Client: How does a small protein grip a site that mixes greasy side chains, charged groups and exposed backbone? My target is a PqqD family protein from Bacillota.

Target sequence: MKKNNNVISENYLERKPARPEGISWSADENGIVTLDIENTGAFNRIAQKLLKKPKVTHIHLDEIGSFVWPLLDGEKNIIELGKEVEKHFGEKANPLYERLAKYFQILDSYHFVEWK

Starting minibinder: DDEEEASEVLQERKLFGSEEEQSIDFAFFRLLREFDRAAEQGPRALERVFRSAQETYERLAENGDAEKVEEFLRFFELAYELFLRQ

This is the structural model for those sequences.
């Protein structure tokens, strides 16, 4: 039986995620991170005109995602990031590495992460 | 016009969740970016992204707002054809 999921492998966990330079972000008083995504390009301009889509999309990360986002510096691998998350959140982050892998898969699908 | 610029706040409810729960609006946002990147690469890249958009919205239509899915898919079809006619 084939599983259609992202199997966590040792090579994947050793990869070092980094924030792309082109994505602005901020954290509010509760530490919640918002990504400010500029919607540029021809297709985005057409969507802005025909469907009234905004020029900027704001994406709010959840509590754990907000903690991780500032740590993405291309110097820490996912194992090291997981240790920081576990230290801060304890059991609240469980199942830790499955959740982290999903987090990065989602970011990768949006091109919000680079790999070093 | 600030409302439009600020009003599309995409709530990351389950970034740690599965991709099959990706909302129609998140998918539209992602695909628009994929199309813009593909437009810089050429027609074959655009075709791949267009096929991806069709597959994505076929899946989302099974569990989502079919009228909204149809609206967004028709937008991608129109935009894709307009770009190819250049």
């Amino acid at each position: 039986m084939k599983k259609n999921n992202n199997v966590i492998s040792e090579n994947y966990l050793e990869r070092k995620p980094a924030r792309p330079e082109g994505i602005s972000w901020s954290a509010d008083e509760n530490g919640i991170v918002t990504l400010d995504i500029e919607n540029t390009g021809a297709f985005n301009r057409i969507a802005q005109k025909l469907l009234k889509k905004p020029k900027v999309t704001h994406i709010h990360l959840d509590e754990i995602g907000s903690f991780v986002w500032p740590l993405l510096d291309g110097e820490k691998n996912i194992i090291e990031l997981g240790k920081e998350v576990e230290k801060h959140f304890g059991e609240k982050a469980n199942p830790l590495y499955e959740r982290l892998a999903k987090y990065f898969q989602i970011l990768d699908s949006y091109h919000f992460v680079e790999w070093k | 016009d600030d409302e439009e610029e600020a009003s599309e706040v995409l709530q990351e409810r389950k970034l740690f969740g599965s991709e099959e729960e990706q909302s129609i609006d998140f998918a539209f946002f992602r695909l628009l970016r994929e199309f813009d990147r593909a437009a810089e690469q050429g027609p074959r890249a655009l075709e791949r992204v267009f096929r991806s958009a069709q597959e994505t919205y076929e899946r989302l239509a099974e569990n989502g707002d079919a009228e909204k899915v149809e609206e967004f898919l028709r937008f991608f079809e129109l935009a894709y054809e307009l770009f190819l006619r250049q």

Consultant: It has to cover the nonpolar surface without leaving buried polar groups short of partners. Every structure and outcome here is a model prediction, and experiments might show otherwise. Each mutant is compared with the reference, the best design so far. Mutations are always in the binder.

Client: Take E5D, E12R, E19Q and F35L together. Glu12 pairs with the backbone of the target's His60 and lies near its Asp62, Phe35 touches target Phe43, and the two loop glutamates have no stable partner.

Consultant: This mutant is much less likely to bind, by the model, and has no reliable placement. A smaller side chain beside Phe43 might contribute, but the mutations cannot be separated.

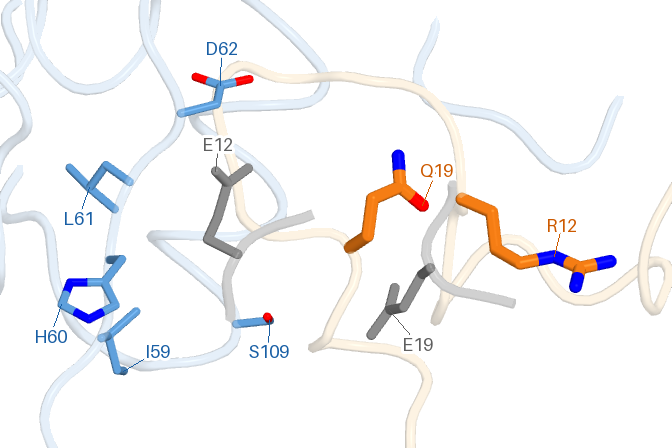
E12R and E19Q laid onto the earlier pose near target His60 and Asp62, with old side chains gray, new ones orange and target residues blue. Only one of the repeated predictions is pictured each time, with dashes for its possible hydrogen bonds; the discussion ignores those that don't recur across predictions.

Client: What about G17R, L32K, E34F and F35K? In the first helix, Leu32 meets the target's Phe43, Asn44 and Ala47, and Phe35 also meets Phe43. The others make no lasting contact.

Consultant: The set is predicted to be strongly deleterious, with no trustworthy pose. Putting lysines against a largely nonpolar patch is a plausible cause, though unproven.

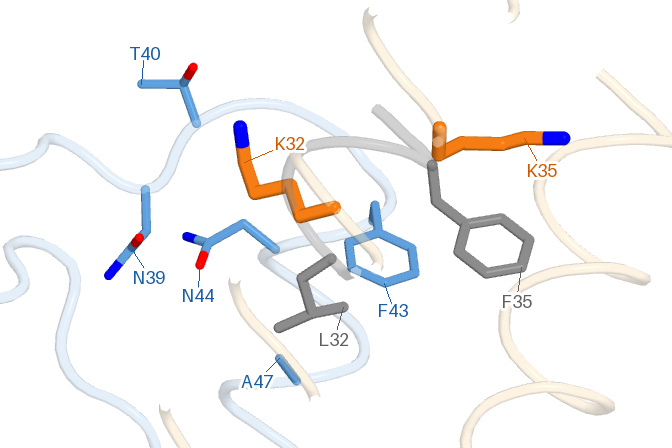
L32K and F35K beside target Phe43, Asn44 and Ala47.

Client: And L78K? Leu78, in the third helix, just grazes target Leu50.

Consultant: It is predicted to be neutral, so the reference stays. Lys78 has no consistent partner, which suggests the position is peripheral enough to tolerate charge.

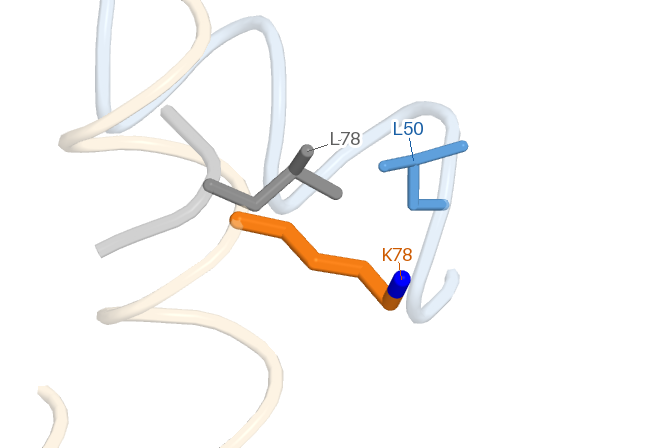
L78K near target Leu50.

Client: How does Q22E fare? Loop residue Gln22 hydrogen-bonds to target Tyr110.

Consultant: It comes out ahead in the prediction and becomes the reference. Glu22 keeps that bond, and a carboxylate may accept the tyrosine's hydroxyl hydrogen better than an amide does. The gain comes despite binder Glu8 losing its salt bridge to target Lys53.

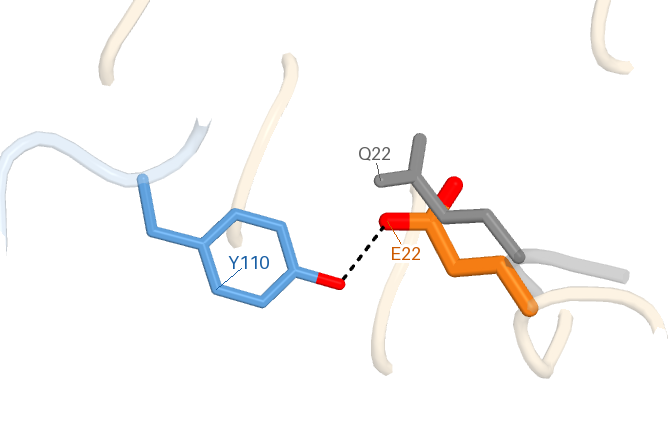
Q22E beside target Tyr110.

Client: Suppose we add S7G, V9D, E22R and R33Y. Ser7 and Val9 brush the target's His58, Glu22 bonds to its Tyr110, and Arg33 bonds to that tyrosine's backbone.

Consultant: These are predicted to impair binding severely, and no dependable complex emerges. Disturbing both polar links to Tyr110 could be responsible, but no single mutation can be blamed.

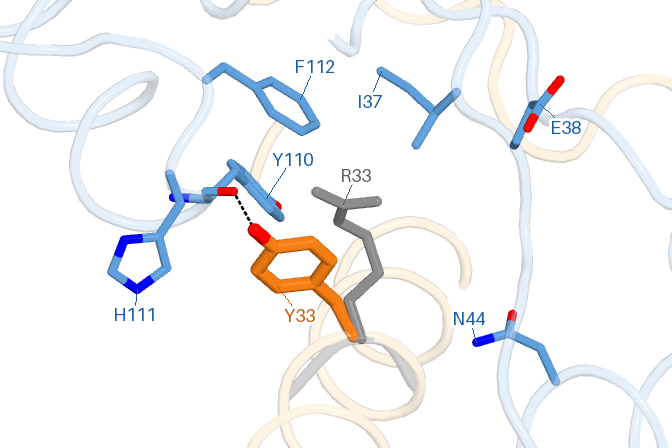
R33Y near target Tyr110, His111 and Phe112.

Client: What does R30M do? Arg30, in the first helix, rests against target Tyr110.

Consultant: It is predicted to weaken binding. Met30 still touches Tyr110, so local contacts do not explain the loss. Farther off, binder Phe28 loses target Ala47 and binder Phe72 loses Leu51 and Lys53, perhaps reflecting a less snug fit, although other contacts appear.

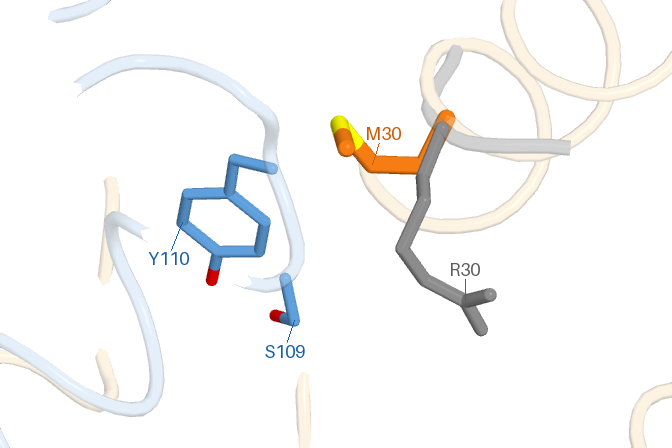
R30M beside target Ser109 and Tyr110.

Client: Consider D25N, F35Y, R37E and F83A. Asp25 lightly touches the target's Lys53, Arg37 meets its His111, and both phenylalanines contact its Phe43.

Consultant: That mutant comes out behind in the prediction. Asn25 and Tyr35 keep similar contacts, but Glu37 leaves His111 and Ala83 scarcely reaches Phe43. Binder Leu46 loses Phe43 too. Thinner cover over that ring is one possible explanation among several.

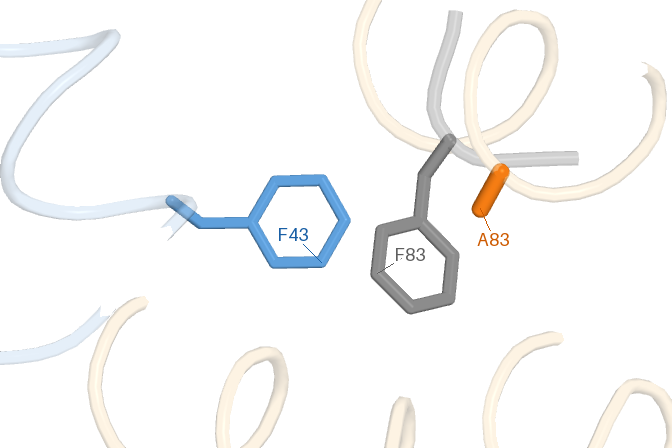
F83A beside target Phe43.

Client: And E71V, where the third helix's Glu71 lies against target Leu51?

Consultant: The prediction is essentially unchanged, and Glu71 stays. Valine only skims Leu51, so its shorter reach may cancel any advantage of being nonpolar.

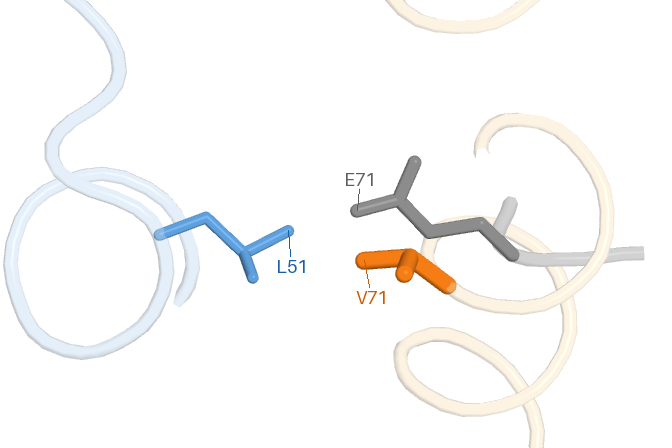
E71V beside target Leu51.

Client: What about E12R alone? In this reference, the strand residue Glu12 only grazes target His60.

Consultant: It is predicted to be neutral. Arg12 reaches the target's Ile106 and hydrogen-bonds to Tyr110, but immobilizing a flexible, well-solvated side chain may cost what those contacts earn. This also suggests that E12R alone does not explain the first mutant's large loss.

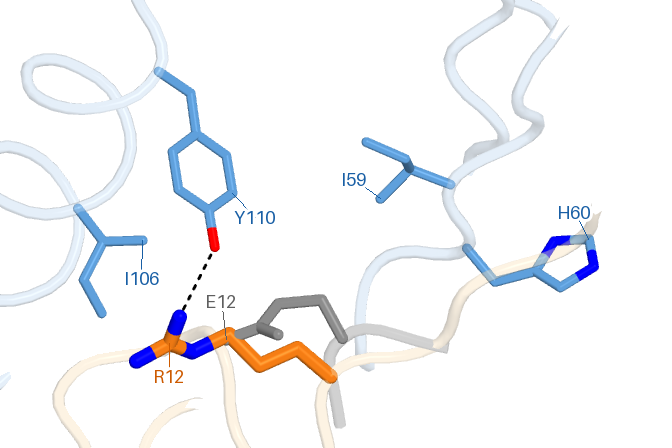
E12R near target His60, Ile106 and Tyr110.

Client: Does S18Q matter? Ser18 sits in a loop without a regular target partner.

Consultant: The model finds it about as likely to bind as the reference. Gln18 has no partner either, so presumably one solvent-facing polar group just replaces another.

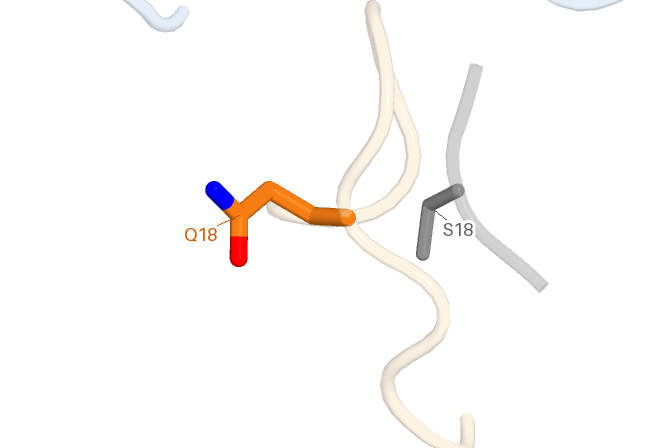
S18Q, with no target residue close enough to draw.

Client: How about D36E? Asp36, in the first helix, touches the target's Gly41 and Phe43. It hydrogen-bonds to the backbone of Ala42, Phe43 and Asn44, and to the Asn44 side chain.

Consultant: It is predicted to improve binding and is carried forward. Glu36 keeps the same partners, while binder Ala39 gains contact with Phe43 and some other nonpolar contacts lapse. These target residues begin a helix, where free backbone NH groups suit a carboxylate. The extra methylene may allow a better approach, though the contacts alone do not show why it wins.

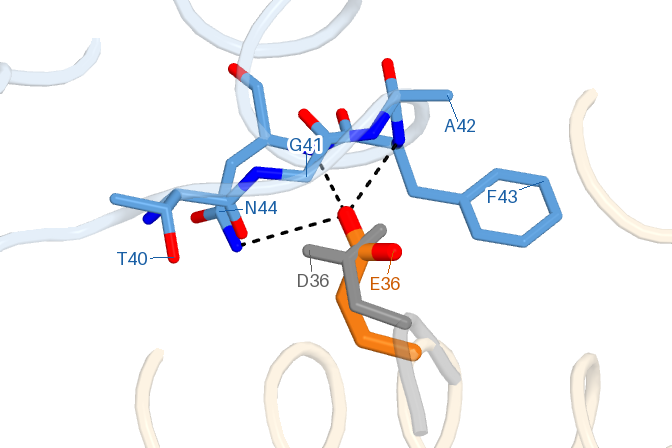
D36E beside target Gly41, Ala42, Phe43 and Asn44.

Client: Now take L10V, E36K, F72L and F75N. Leu10 pairs with the target's strand at His58 and His60, and Glu36 caps that helix. Phe72 touches target Leu51 and Lys53, while Phe75 touches Ile46, Ala47 and Leu51.

Consultant: Predicted binding is far weaker, and the binder has no convincing position. Lysine cannot accept the capping hydrogen bonds, and asparagine is a poor match for a greasy helix face. Either could matter, but neither is isolated.

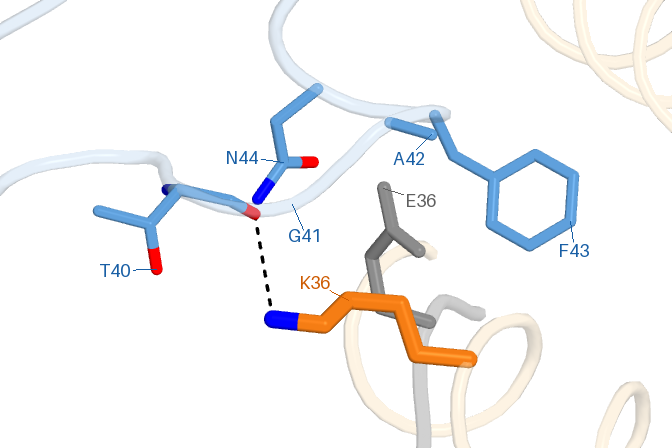
E36K beside target Ala42, Phe43 and Asn44.

Client: What happens with F16Y? Loop residue Phe16 sits among the target's Ile64, Arg99, Leu100 and Tyr103.

Consultant: It comes out level in the prediction and is not kept. Tyr16 adds hydrogen bonds to the backbone of target Ala93 and Leu96, while binder Leu10 loses its backbone bond to His60. The new bonds may merely repay the cost of taking a hydroxyl out of water.

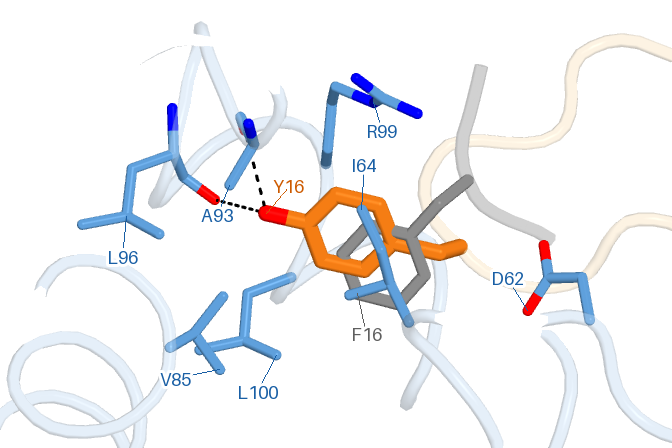
F16Y among target Ile64, Ala93, Leu96, Arg99 and Leu100.

Client: And F16Y with S7G, S18P and F26M? Phe16 sits as before, Ser7 brushes the target's Pro54, Val56 and His58, and Ser18 is unengaged. Phe26, in the first helix, touches target Ile59 and Tyr110.

Consultant: The combination is predicted to be beneficial and becomes the reference. The pose shifts: Tyr16 moves to Ile106 and Tyr110, and Pro18 settles against Arg99, Lys102 and Tyr103. Met26 keeps the old partners and adds a hydrogen bond from its backbone to Tyr110, while Gly7 makes no lasting contact. The binder's strand also realigns along the target's. Proline may stabilize the rearranged loop, but the credit belongs to the set.

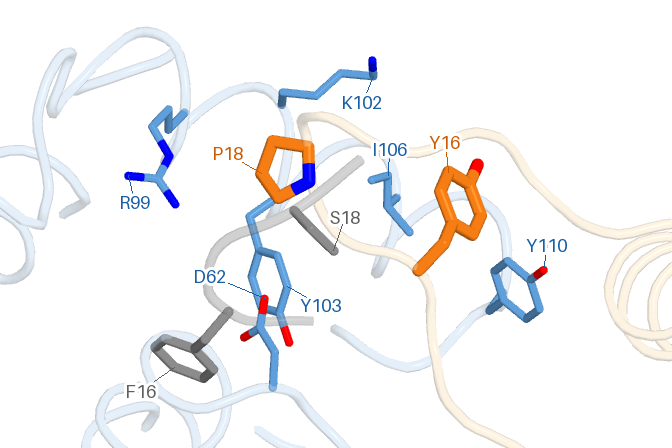
F16Y and S18P near target Arg99, Tyr103, Ile106 and Tyr110, with the old binder laid onto the new pose.

Client: What of L32A? Leu32 now contacts the target's Phe43 and Asn44.

Consultant: The predicted effect is neutral, so leucine remains. Ala32 still touches Phe43, and binder Phe28 and Phe75 now reach that ring as well, apparently compensating for the lost bulk.

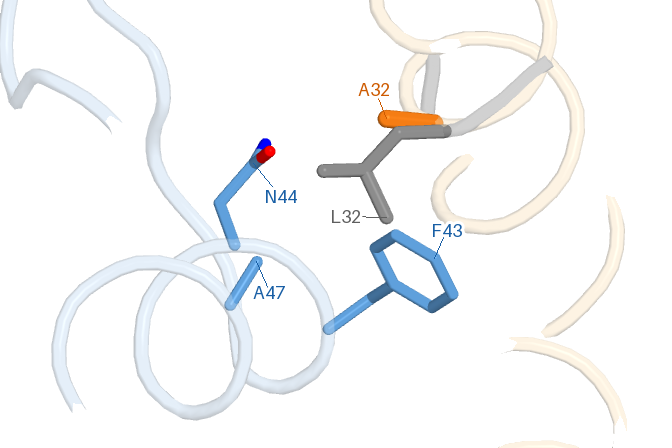
L32A near target Phe43, Asn44 and Ala47.

Client: And F28E? Phe28, in the first helix, lies against the target's Ala47, Leu51 and Lys53.

Consultant: It comes out far behind in the prediction. Glu28 forms a salt bridge with Lys53 but gives up Ala47 and Leu51, and binder Leu32 loses Phe43 and Asn44. An exposed ion pair is probably poor compensation for the ring's nonpolar contact.

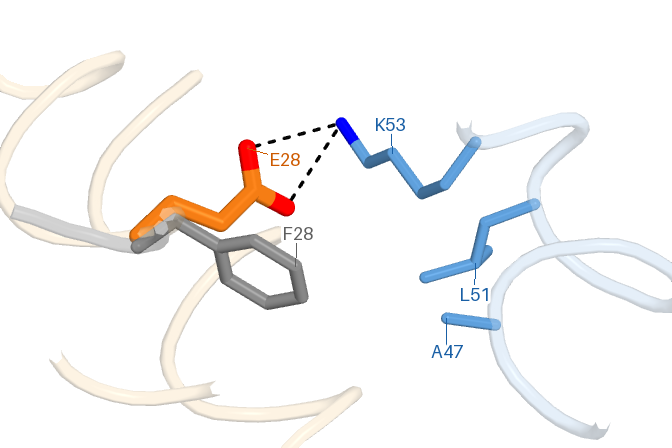
F28E beside target Ala47, Leu51 and Lys53.

Client: Consider L15Q, Y16F, R30I and L32Y. Leu15 and Tyr16 both touch the target's Ile106 and Tyr110, with Leu15 also reaching Leu61. Arg30 meets Ser109 and Tyr110, and Leu32 meets Phe43 and Asn44.

Consultant: By the model, binding becomes much less likely, and the pose is too uncertain to read. A polar residue at 15 or crowding at 32 might contribute, as might losing Arg30, whose replacement was unfavorable before.

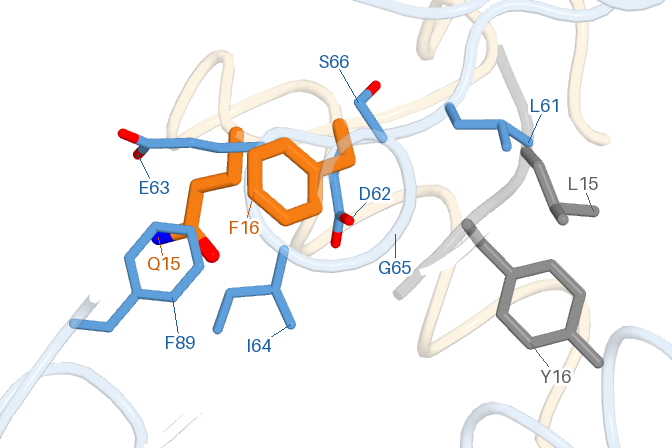
Y16F and L15Q laid onto the earlier pose near target Leu61, Asp62 and Ile64.

Client: What about L10V, E12V, L15P and E36V? Leu10 touches the target's Val56 and His58, and Glu12 hydrogen-bonds to His58 and His60. Leu15 pairs with the His60 backbone, and Glu36 caps the helix.

Consultant: They are predicted to be highly deleterious. In a shifted pose, Val10 pairs with His58 and His60, Val12 moves to Ile106, and Pro15 meets Lys102 and Ile106. Val36 touches Phe43 but cannot cap the helix. Proline has no backbone NH to donate, so disrupted strand pairing and the lost cap are both plausible causes.

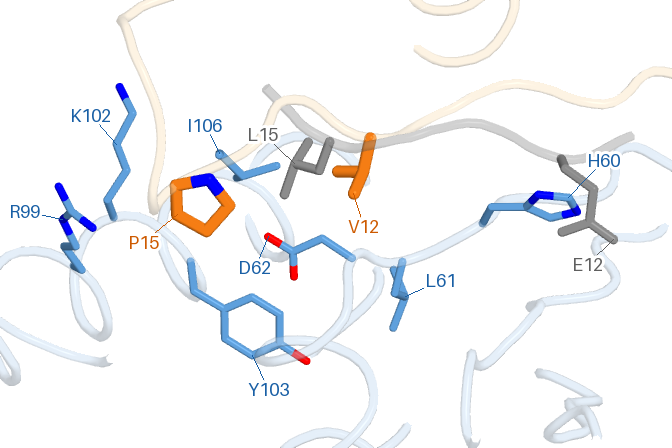
L15P and E12V near target His60, Lys102 and Ile106, with the old binder laid onto the new pose.

Client: And A27N? Ala27, in the first helix, makes only glancing contact with target Tyr110.

Consultant: It is predicted to impair binding greatly. Asn27 has no stable target partner, and the binder's strand loses contacts with Val56 and His58. Local contacts do not explain so large an effect. Asparagine favors helices less than alanine does, so it may disturb the binder's own structure.

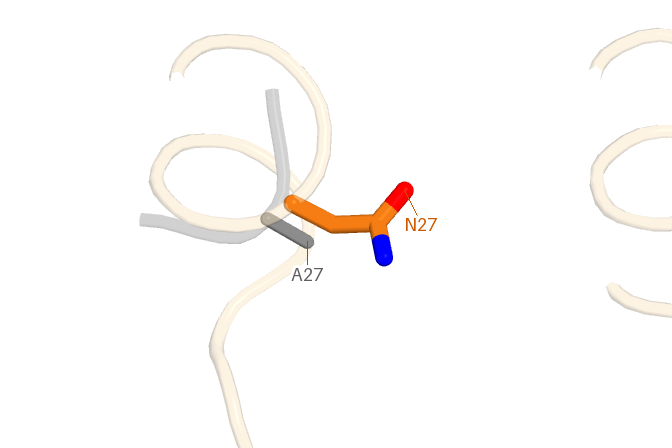
A27N, with no target residue close enough to draw.

Client: Which design is best overall?

Consultant: The one carrying S7G, F16Y, S18P, Q22E, F26M and D36E. It comes out far ahead of the start in the prediction, with a confidently modelled interface.

Its sequence is: DDEEEAGEVLQERKLYGPEEEESIDMAFFRLLREFERAAEQGPRALERVFRSAQETYERLAENGDAEKVEEFLRFFELAYELFLRQ

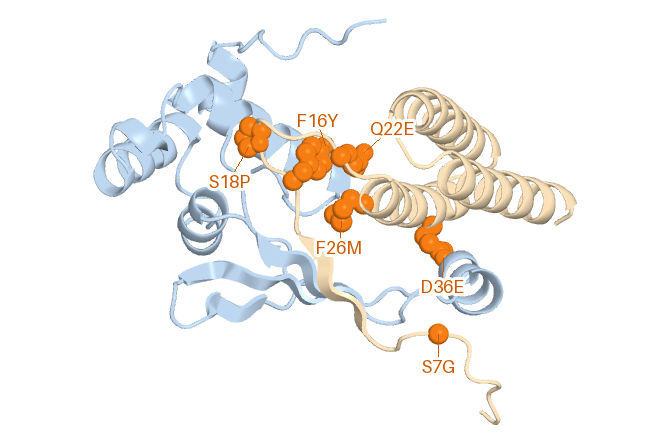
The final complex, with the target pale blue, the binder pale orange and side chains that differ from the start as orange spheres.

Client: So what does this target want from a binder?

Consultant: The predictions favor nonpolar cover for the target's Phe43, Ala47 and Leu51, supplied by binder Phe28, Phe35, Phe72, Phe75 and Phe83. Phe28 has the most direct support, whereas position 32 can shrink to alanine. They also favor glutamate at 36 to cap the helix beginning at target Ala42, and a binder strand paired with the backbone from Val56 to His60.

Around target Tyr110, the favored design has a hydrogen-bond acceptor in Glu22, Arg30 alongside, and hydrophobic contact from Leu15, Tyr16, Met26 and Phe29. Pro18 lies against target Tyr103, though it is supported only as part of a combination.

The predictions argue against trading Phe28 for a salt bridge or putting asparagine at 27. Less directly, they discourage removing the carboxylate at 36, putting lysines against Phe43 or placing proline where the backbone pairs. Extra contacts alone, as with Arg12, need not improve predicted binding.